Client: The target site has a tyrosine on a strand that meets both a tyrosine and an aspartate of the binder. The target is a DUF4241 domain-containing protein from Acinetobacter, and the binder is a 73-residue minibinder.

Target sequence: MNLIEQLGGYERAKDGLHRLKLEKKDLLTCGDFVVVESEIDAALIEYRRQHNIFETDDYIIHDGELKVFAMWSSAVEGCAYIGYAYAENGEMAHKDEFRHATDEEIKAGKRLEVS

Starting binder: SPPKPRPGETEEETRKRKQKQVVELYKQIDPKIAVRAAEVEAAGGEATLEVLFDIFREIAPEFADKFEAVRNQ

This is the structural model for those sequences.
Amino acid sequence: MNLIEQLGGYERAKDGLHRLKLEKKDLLTCGDFVVVESEIDAALIEYRRQHNIFETDDYIIHDGELKVFAMWSSAVEGCAYIGYAYAENGEMAHKDEFRHATDEEIKAGKRLEVS
Amino acid sequence: SPPKPRPGETEEETRKRKQKQVVELYKQIDPKIAVRAAEVEAAGGEATLEVLFDIFREIAPEFADKFEAVRNQ
């Protein structure tokens, strides 16, 4: 049973992480086990990757480049606003034009961004 | 370049704050774009991405200038 299932599903895991951040706690106690905030966050990210769910601040690959998902557009069905990390601007892209970045792609993209 | 951090703010916290600010801007302008896109379609046009960029430039010109700079990289 994976961590998201142990926490009672995706939405309950998100709520748990949200409460930890509001209470400024690093640990969530769930019955007999304890989970670190970073472990919940990583599990939520992996769940979104597996289910093609995009949420604000998720890293994506678009046009072969590391970018960040901002939000879905209500103006054009199937399109989202996206952009580079730290950018104060962005672009619009269709859902078929981007995917979740892997951990390796995120690390590589951050090195290029610094250099 | 990374935006200027607030006192006591980590680099990651700064990035998330700026992203939230950008999302809040999108939330303000997206309904206006949707209205304008619907008007284009009602007049017999098509709300392509290029048309949406034109509408974006009209509604939020200062944000659209930044939009253009990123797109042309």

Consultant: That is target Y81, touched by binder Y26 and hydrogen bonded to binder D30. Both sit on helix 1, which makes most of the contacts, with helix 2 alongside. Structures and outcomes here are all computed, and nothing is measured in a lab.

Client: What happens with Q19M and A37M, both in binder helix 1?

Consultant: Predicted affinity decreases sharply. Q19 hydrogen bonds to the backbone of target F69, which methionine's side chain cannot do in the same way, while A37 has no steady contact. The candidate has no reliable placement, leaving the cause open.

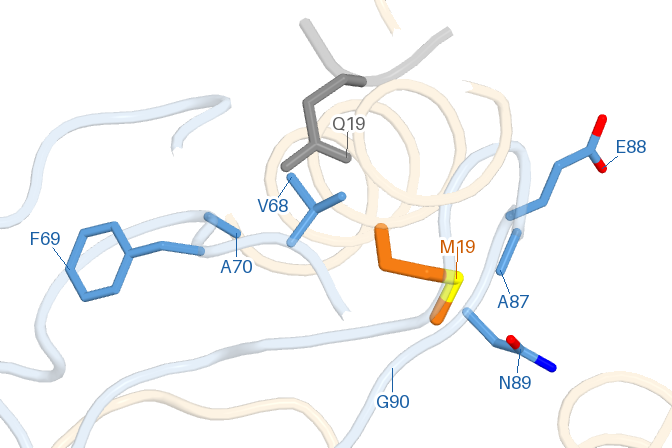
Q19M on the starting pose near target V68, F69 and A70, with the old side chain gray, the new one orange and target residues blue. Here and below, any dashes link polar atoms that lie close in one sampled model; the description keeps to bonds found in a majority of the models.

Client: And K18H, Q19W and Y26I in the same helix?

Consultant: They underperform badly in silico, with no dependable pose. Originally, K18 forms a salt bridge with target E88, Q19 bonds to F69, and Y26 lies against A70, M71 and Y81. Any of the three replacements could be responsible.

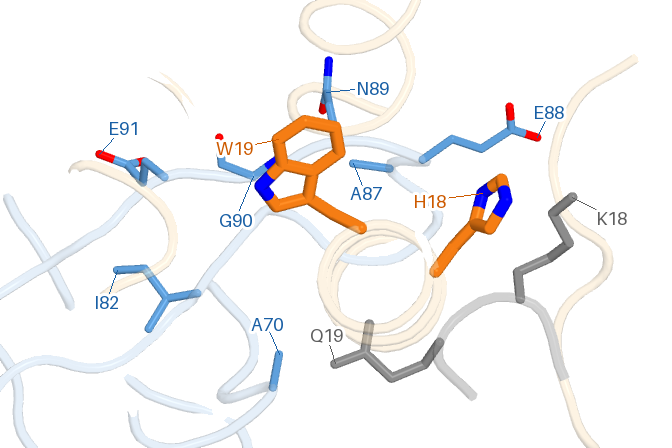
Q19W and K18H overlaid on the starting pose near target A70 and E88.

Client: What about Q19F, with V70Y in helix 2?

Consultant: That comes out behind in the prediction, and the binder sits differently. F19 loses the bond to target F69 and finds no lasting partner. The larger Y70 keeps valine's contact with target Y84 and adds V68, which apparently does not compensate.

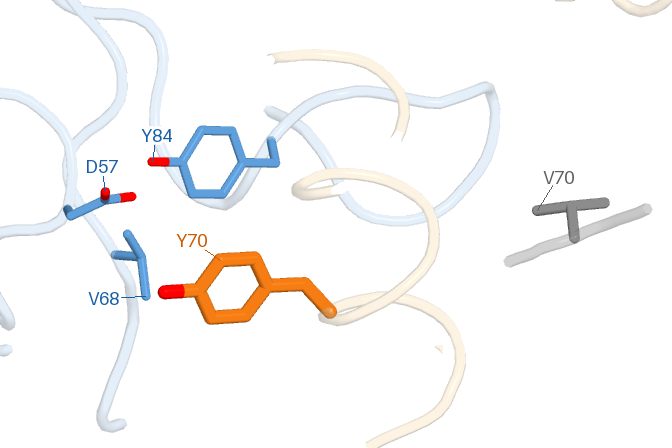
V70Y near target D57, V68 and Y84, with the old binder laid onto the new pose.

Client: How does Q19M fare with K27E, also in helix 1?

Consultant: It is a predicted loss. The pose changes, M19 holds no steady contact, and E27 gives up lysine's contact with target M71. Glutamate's shorter hydrocarbon stretch may suit that methionine less well.

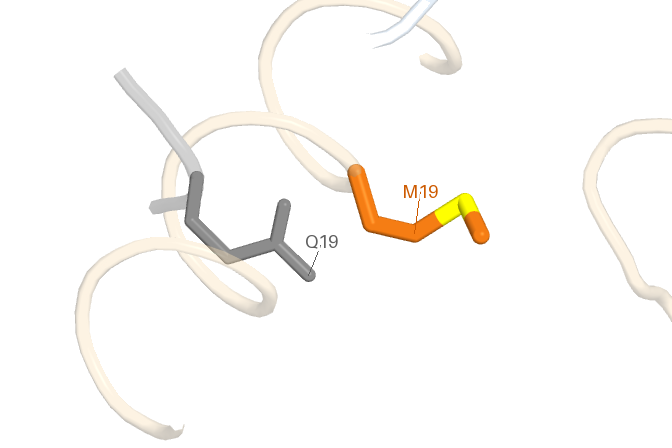
Q19M with the old binder laid onto the new pose, where no target residue is close enough to draw.

Client: Q19L, with F53Y in helix 2?

Consultant: The pair is predicted to be strongly deleterious. Leucine cannot make the bond to target F69, and tyrosine adds a hydroxyl to a ring that only grazes target M92. With no trustworthy pose, the effects cannot be separated.

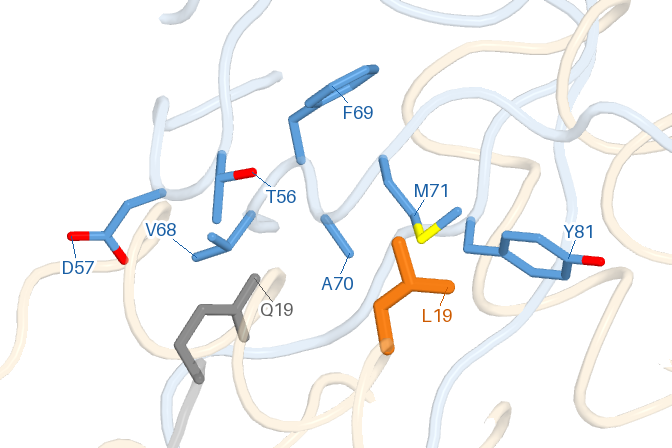
Q19L overlaid on the starting pose near target V68, F69 and A70.

Client: What do R15A, K18P and I33R do along helix 1?

Consultant: They bring a large predicted loss and no convincing complex. Alanine removes R15's salt bridge to target D57 and hydrogen bond to Y59. Proline removes the bridge to E88 and may distort the helix, while arginine puts a charge where I33 meets target A75.

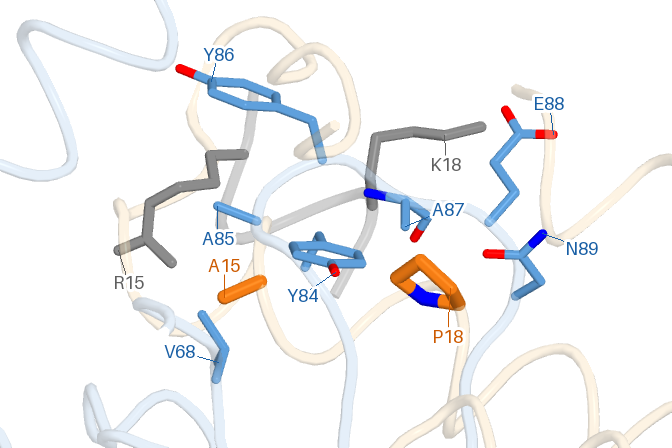
R15A and K18P overlaid on the starting pose near target A85, Y86 and E88.

Client: And F63R with K66H, in helix 2?

Consultant: This candidate falls far behind in the prediction. Both original residues rest on target E88 and N89, and K66 pairs with E88's charge. Histidine is shorter and mostly neutral, so that pairing may be lost, but the pose is too uncertain to tell.

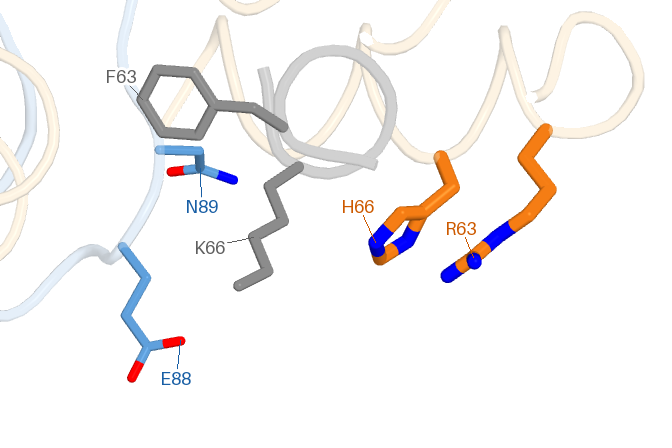
F63R and K66H overlaid on the starting pose beside target E88 and N89.

Client: How about P3K in the N-terminal loop, with K18E and F67L?

Consultant: Predicted affinity drops steeply, and no pose is dependable. P3 originally touches target Y86, and F67 covers G90 and E91. Glutamate at 18 could repel target E88, though that is only one possible cause.

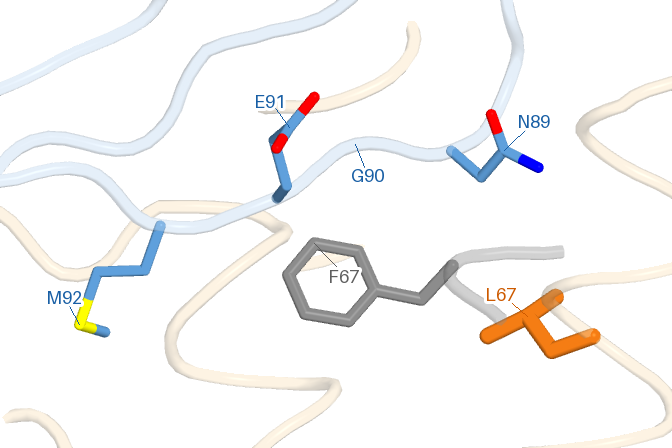
F67L overlaid on the starting pose near target G90, E91 and M92.

Client: P2V in that loop, together with Y26L?

Consultant: These underperform by a wide margin in silico, without a reliable placement. P2 only brushes target Y86, so suspicion falls on Y26L. It removes both the ring lying on target A70, M71 and Y81 and the hydroxyl available to G90's backbone.

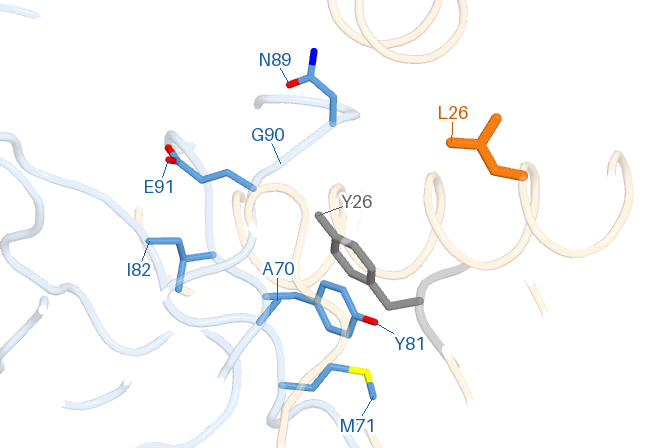
Y26L overlaid on the starting pose near target A70, M71, Y81 and G90.

Client: What of Y26A, F67M and V70D, across both helices?

Consultant: The predicted loss is large, again with no credible pose. Alanine strips away Y26's ring, methionine replaces the ring over target G90 and E91, and aspartate puts a charge beside target Y84. Every replacement of Y26 so far accompanies a large loss, though never alone.

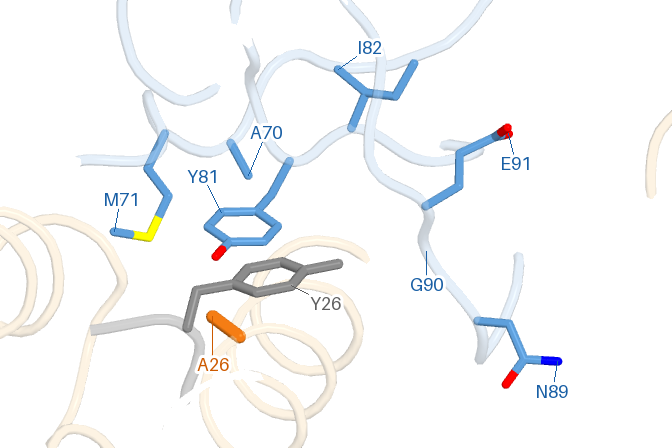
Y26A near target A70, M71 and Y81.

Client: And P7E in the loop, with Q19M and P31E in helix 1?

Consultant: This candidate outperforms the start in silico and becomes the running best. M19 trades the bond to target F69 for packing against T56, D57, V68 and A70, plausibly helped by its flexible, nonpolar chain. Binder F53 gains target C79, while D30 loses some contact with S74 and A34 loosens from A75. Neither glutamate steadily touches the target. Since Q19M also appears in two losing candidates, the credit belongs to the combination.

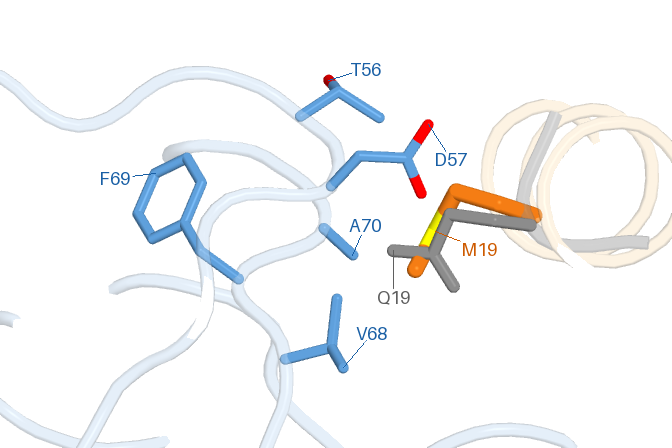
Q19M among target T56, D57, V68, F69 and A70.

Client: On that running best, what do T14R and A34L do in helix 1?

Consultant: They are predicted to be neutral and are not kept. Leucine rests on target A75, which alanine scarcely reaches, and position 14 has no steady contact either way. The added contact brings no evident benefit in this pairing.

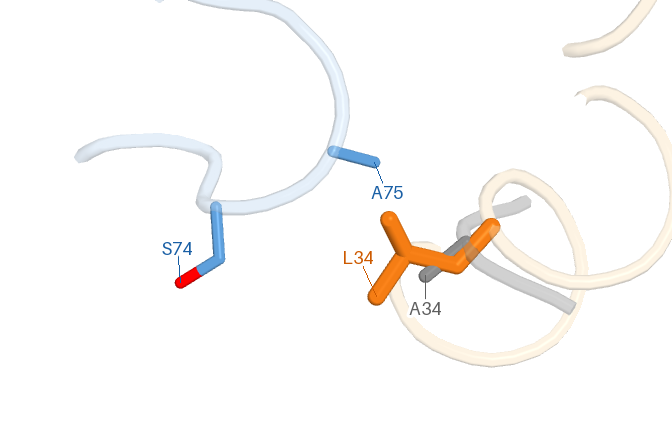
A34L beside target S74 and A75.

Client: R15L and V23A, with L52F in helix 2?

Consultant: Predicted affinity decreases greatly, and no pose holds up. Leucine cannot reproduce R15's polar bonds to target D57 and Y59. Alanine offers target A70 less surface than V23 does, and phenylalanine may crowd target V76. Their shares are unknown.

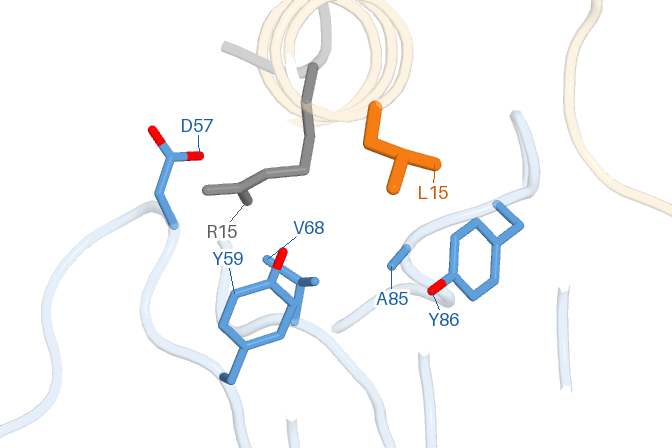
R15L near target D57, Y59 and Y86.

Client: What about K18L and K66E, with the reversion M19Q?

Consultant: The prediction is essentially level, so the running best stands. L18 exchanges the salt bridge with target E88 for contact with Y86, Q19 regains its bond to F69, and E66 touches N89 as lysine does. Neither those lysines nor M19 seems indispensable here.

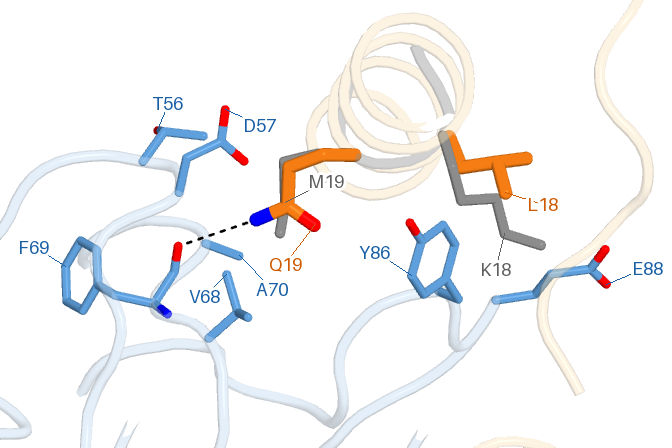
M19Q and K18L near target F69, Y86 and E88.

Client: And A34L with F56Y in helix 2?

Consultant: That is a large predicted gain, and both are carried forward into the running best. L34 reaches target A75. Y56 keeps phenylalanine's contacts with target Y81 and M92 and adds E91, its hydroxyl perhaps suiting that polar edge. Binder V22 and V70 gain target A87 and I29 gains Y81, while K18 lets go of E88. The earlier neutral candidate with A34L points toward F56Y, but the two may cooperate.

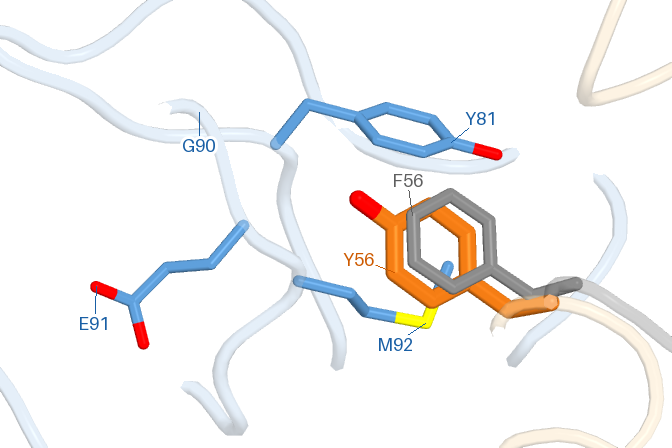
F56Y near target Y81, E91 and M92.

Client: How do R15Y, L52E and R71Y compare with that?

Consultant: Predicted affinity is about unchanged, and they are not adopted. Y15 gives up target D57, Y59 and Y86 and touches A85 instead. E52 still meets target V76, and Y71 adds Y86 to arginine's contact with E88. The new packing may offset the lost bonds, so R15 appears replaceable in this setting.

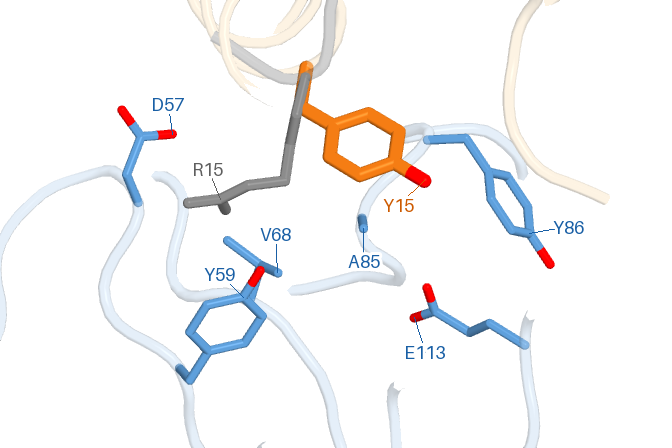
R15Y near target D57, Y59, A85 and Y86.

Client: What about E11I and D30T in helix 1, with V70Y?

Consultant: They come out far behind in the prediction. D30 hydrogen bonds to target S73, Y81 and the backbone of S74 and A75, whereas uncharged threonine keeps only the bond to Y81. I11 loses a faint touch on target Y86, and Y70 leaves A87 for H94 and E97. Binder V22 and I29 also lose their contacts. The thinner hydrogen bonding is a plausible cause, though V70Y also features in an earlier loss.

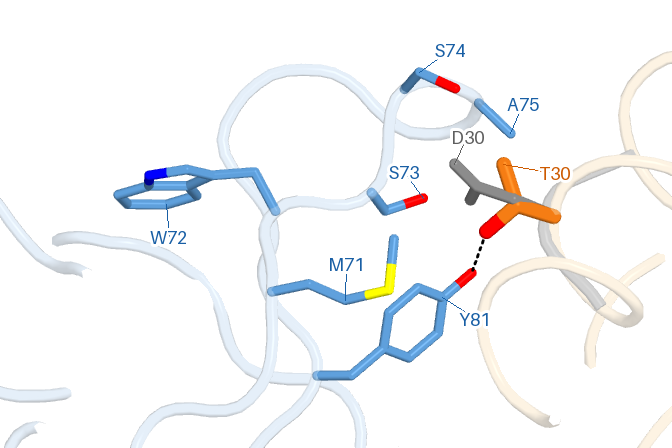
D30T near target S73, S74, A75 and Y81.

Client: And E12D, K16M and D30E, all in helix 1?

Consultant: The set is predicted to be deleterious. Position 12 still has no steady contact, and M16 touches target D57 while removing a like charge near target K21. E30 preserves aspartate's hydrogen bond partners, but the pose shifts. Despite some new contacts, binder V22, I29 and L52 lose target A87, Y81 and V76, respectively. Glutamate's extra length may displace the helix.

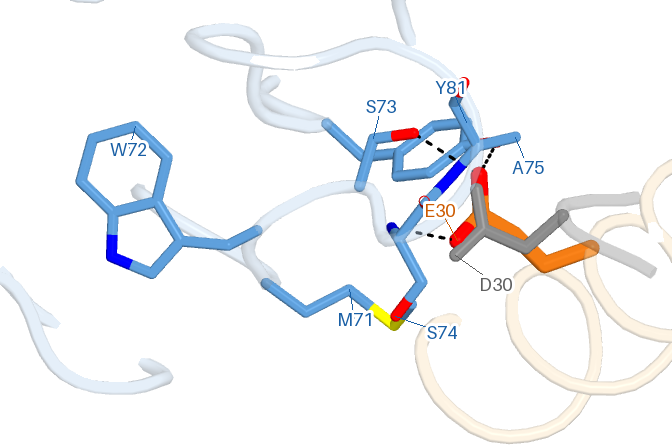
D30E near target M71, S73, S74, A75 and Y81.

Client: Which design is best overall?

Consultant: The one carrying P7E, Q19M, P31E, A34L and F56Y. It far outperforms the start in silico, with a confidently modelled interface.

Its sequence: SPPKPREGETEEETRKRKMKQVVELYKQIDEKILVRAAEVEAAGGEATLEVLFDIYREIAPEFADKFEAVRNQ

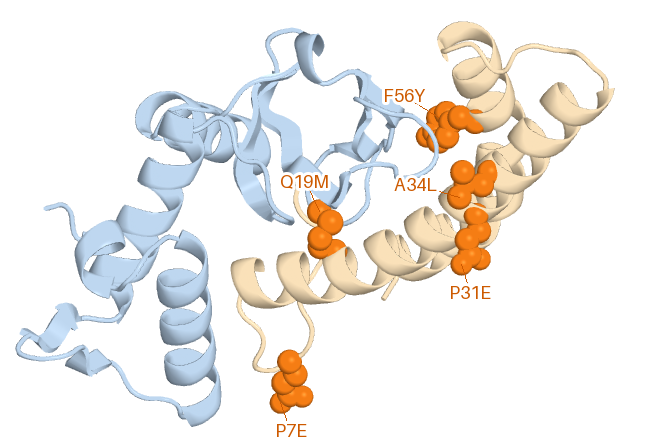
The final complex, with the target pale blue, the binder pale orange and side chains that differ from the start as orange spheres.

Client: So what does this target want from a binder?

Consultant: The predictions favor surrounding target Y81 with tyrosines at binder 26 and 56, isoleucine at 29, and a short carboxylate at 30 that also bonds to the S73 to A75 loop. Around these, they favor nonpolar contacts: M19 and V23 on target A70, I33 and L34 on A75, V22 and V70 on A87, and F53 on C79 and M92. R15 suits target D57 and Y59, although tyrosine is tolerated in one combination, and the lysines at 18 and 66 look negotiable.

They disfavor candidates with aliphatic residues at 15 or 26, threonine or glutamate at 30, rings at 19, or tyrosine or aspartate at 70. Every mutation comes with others, so these preferences remain inferences.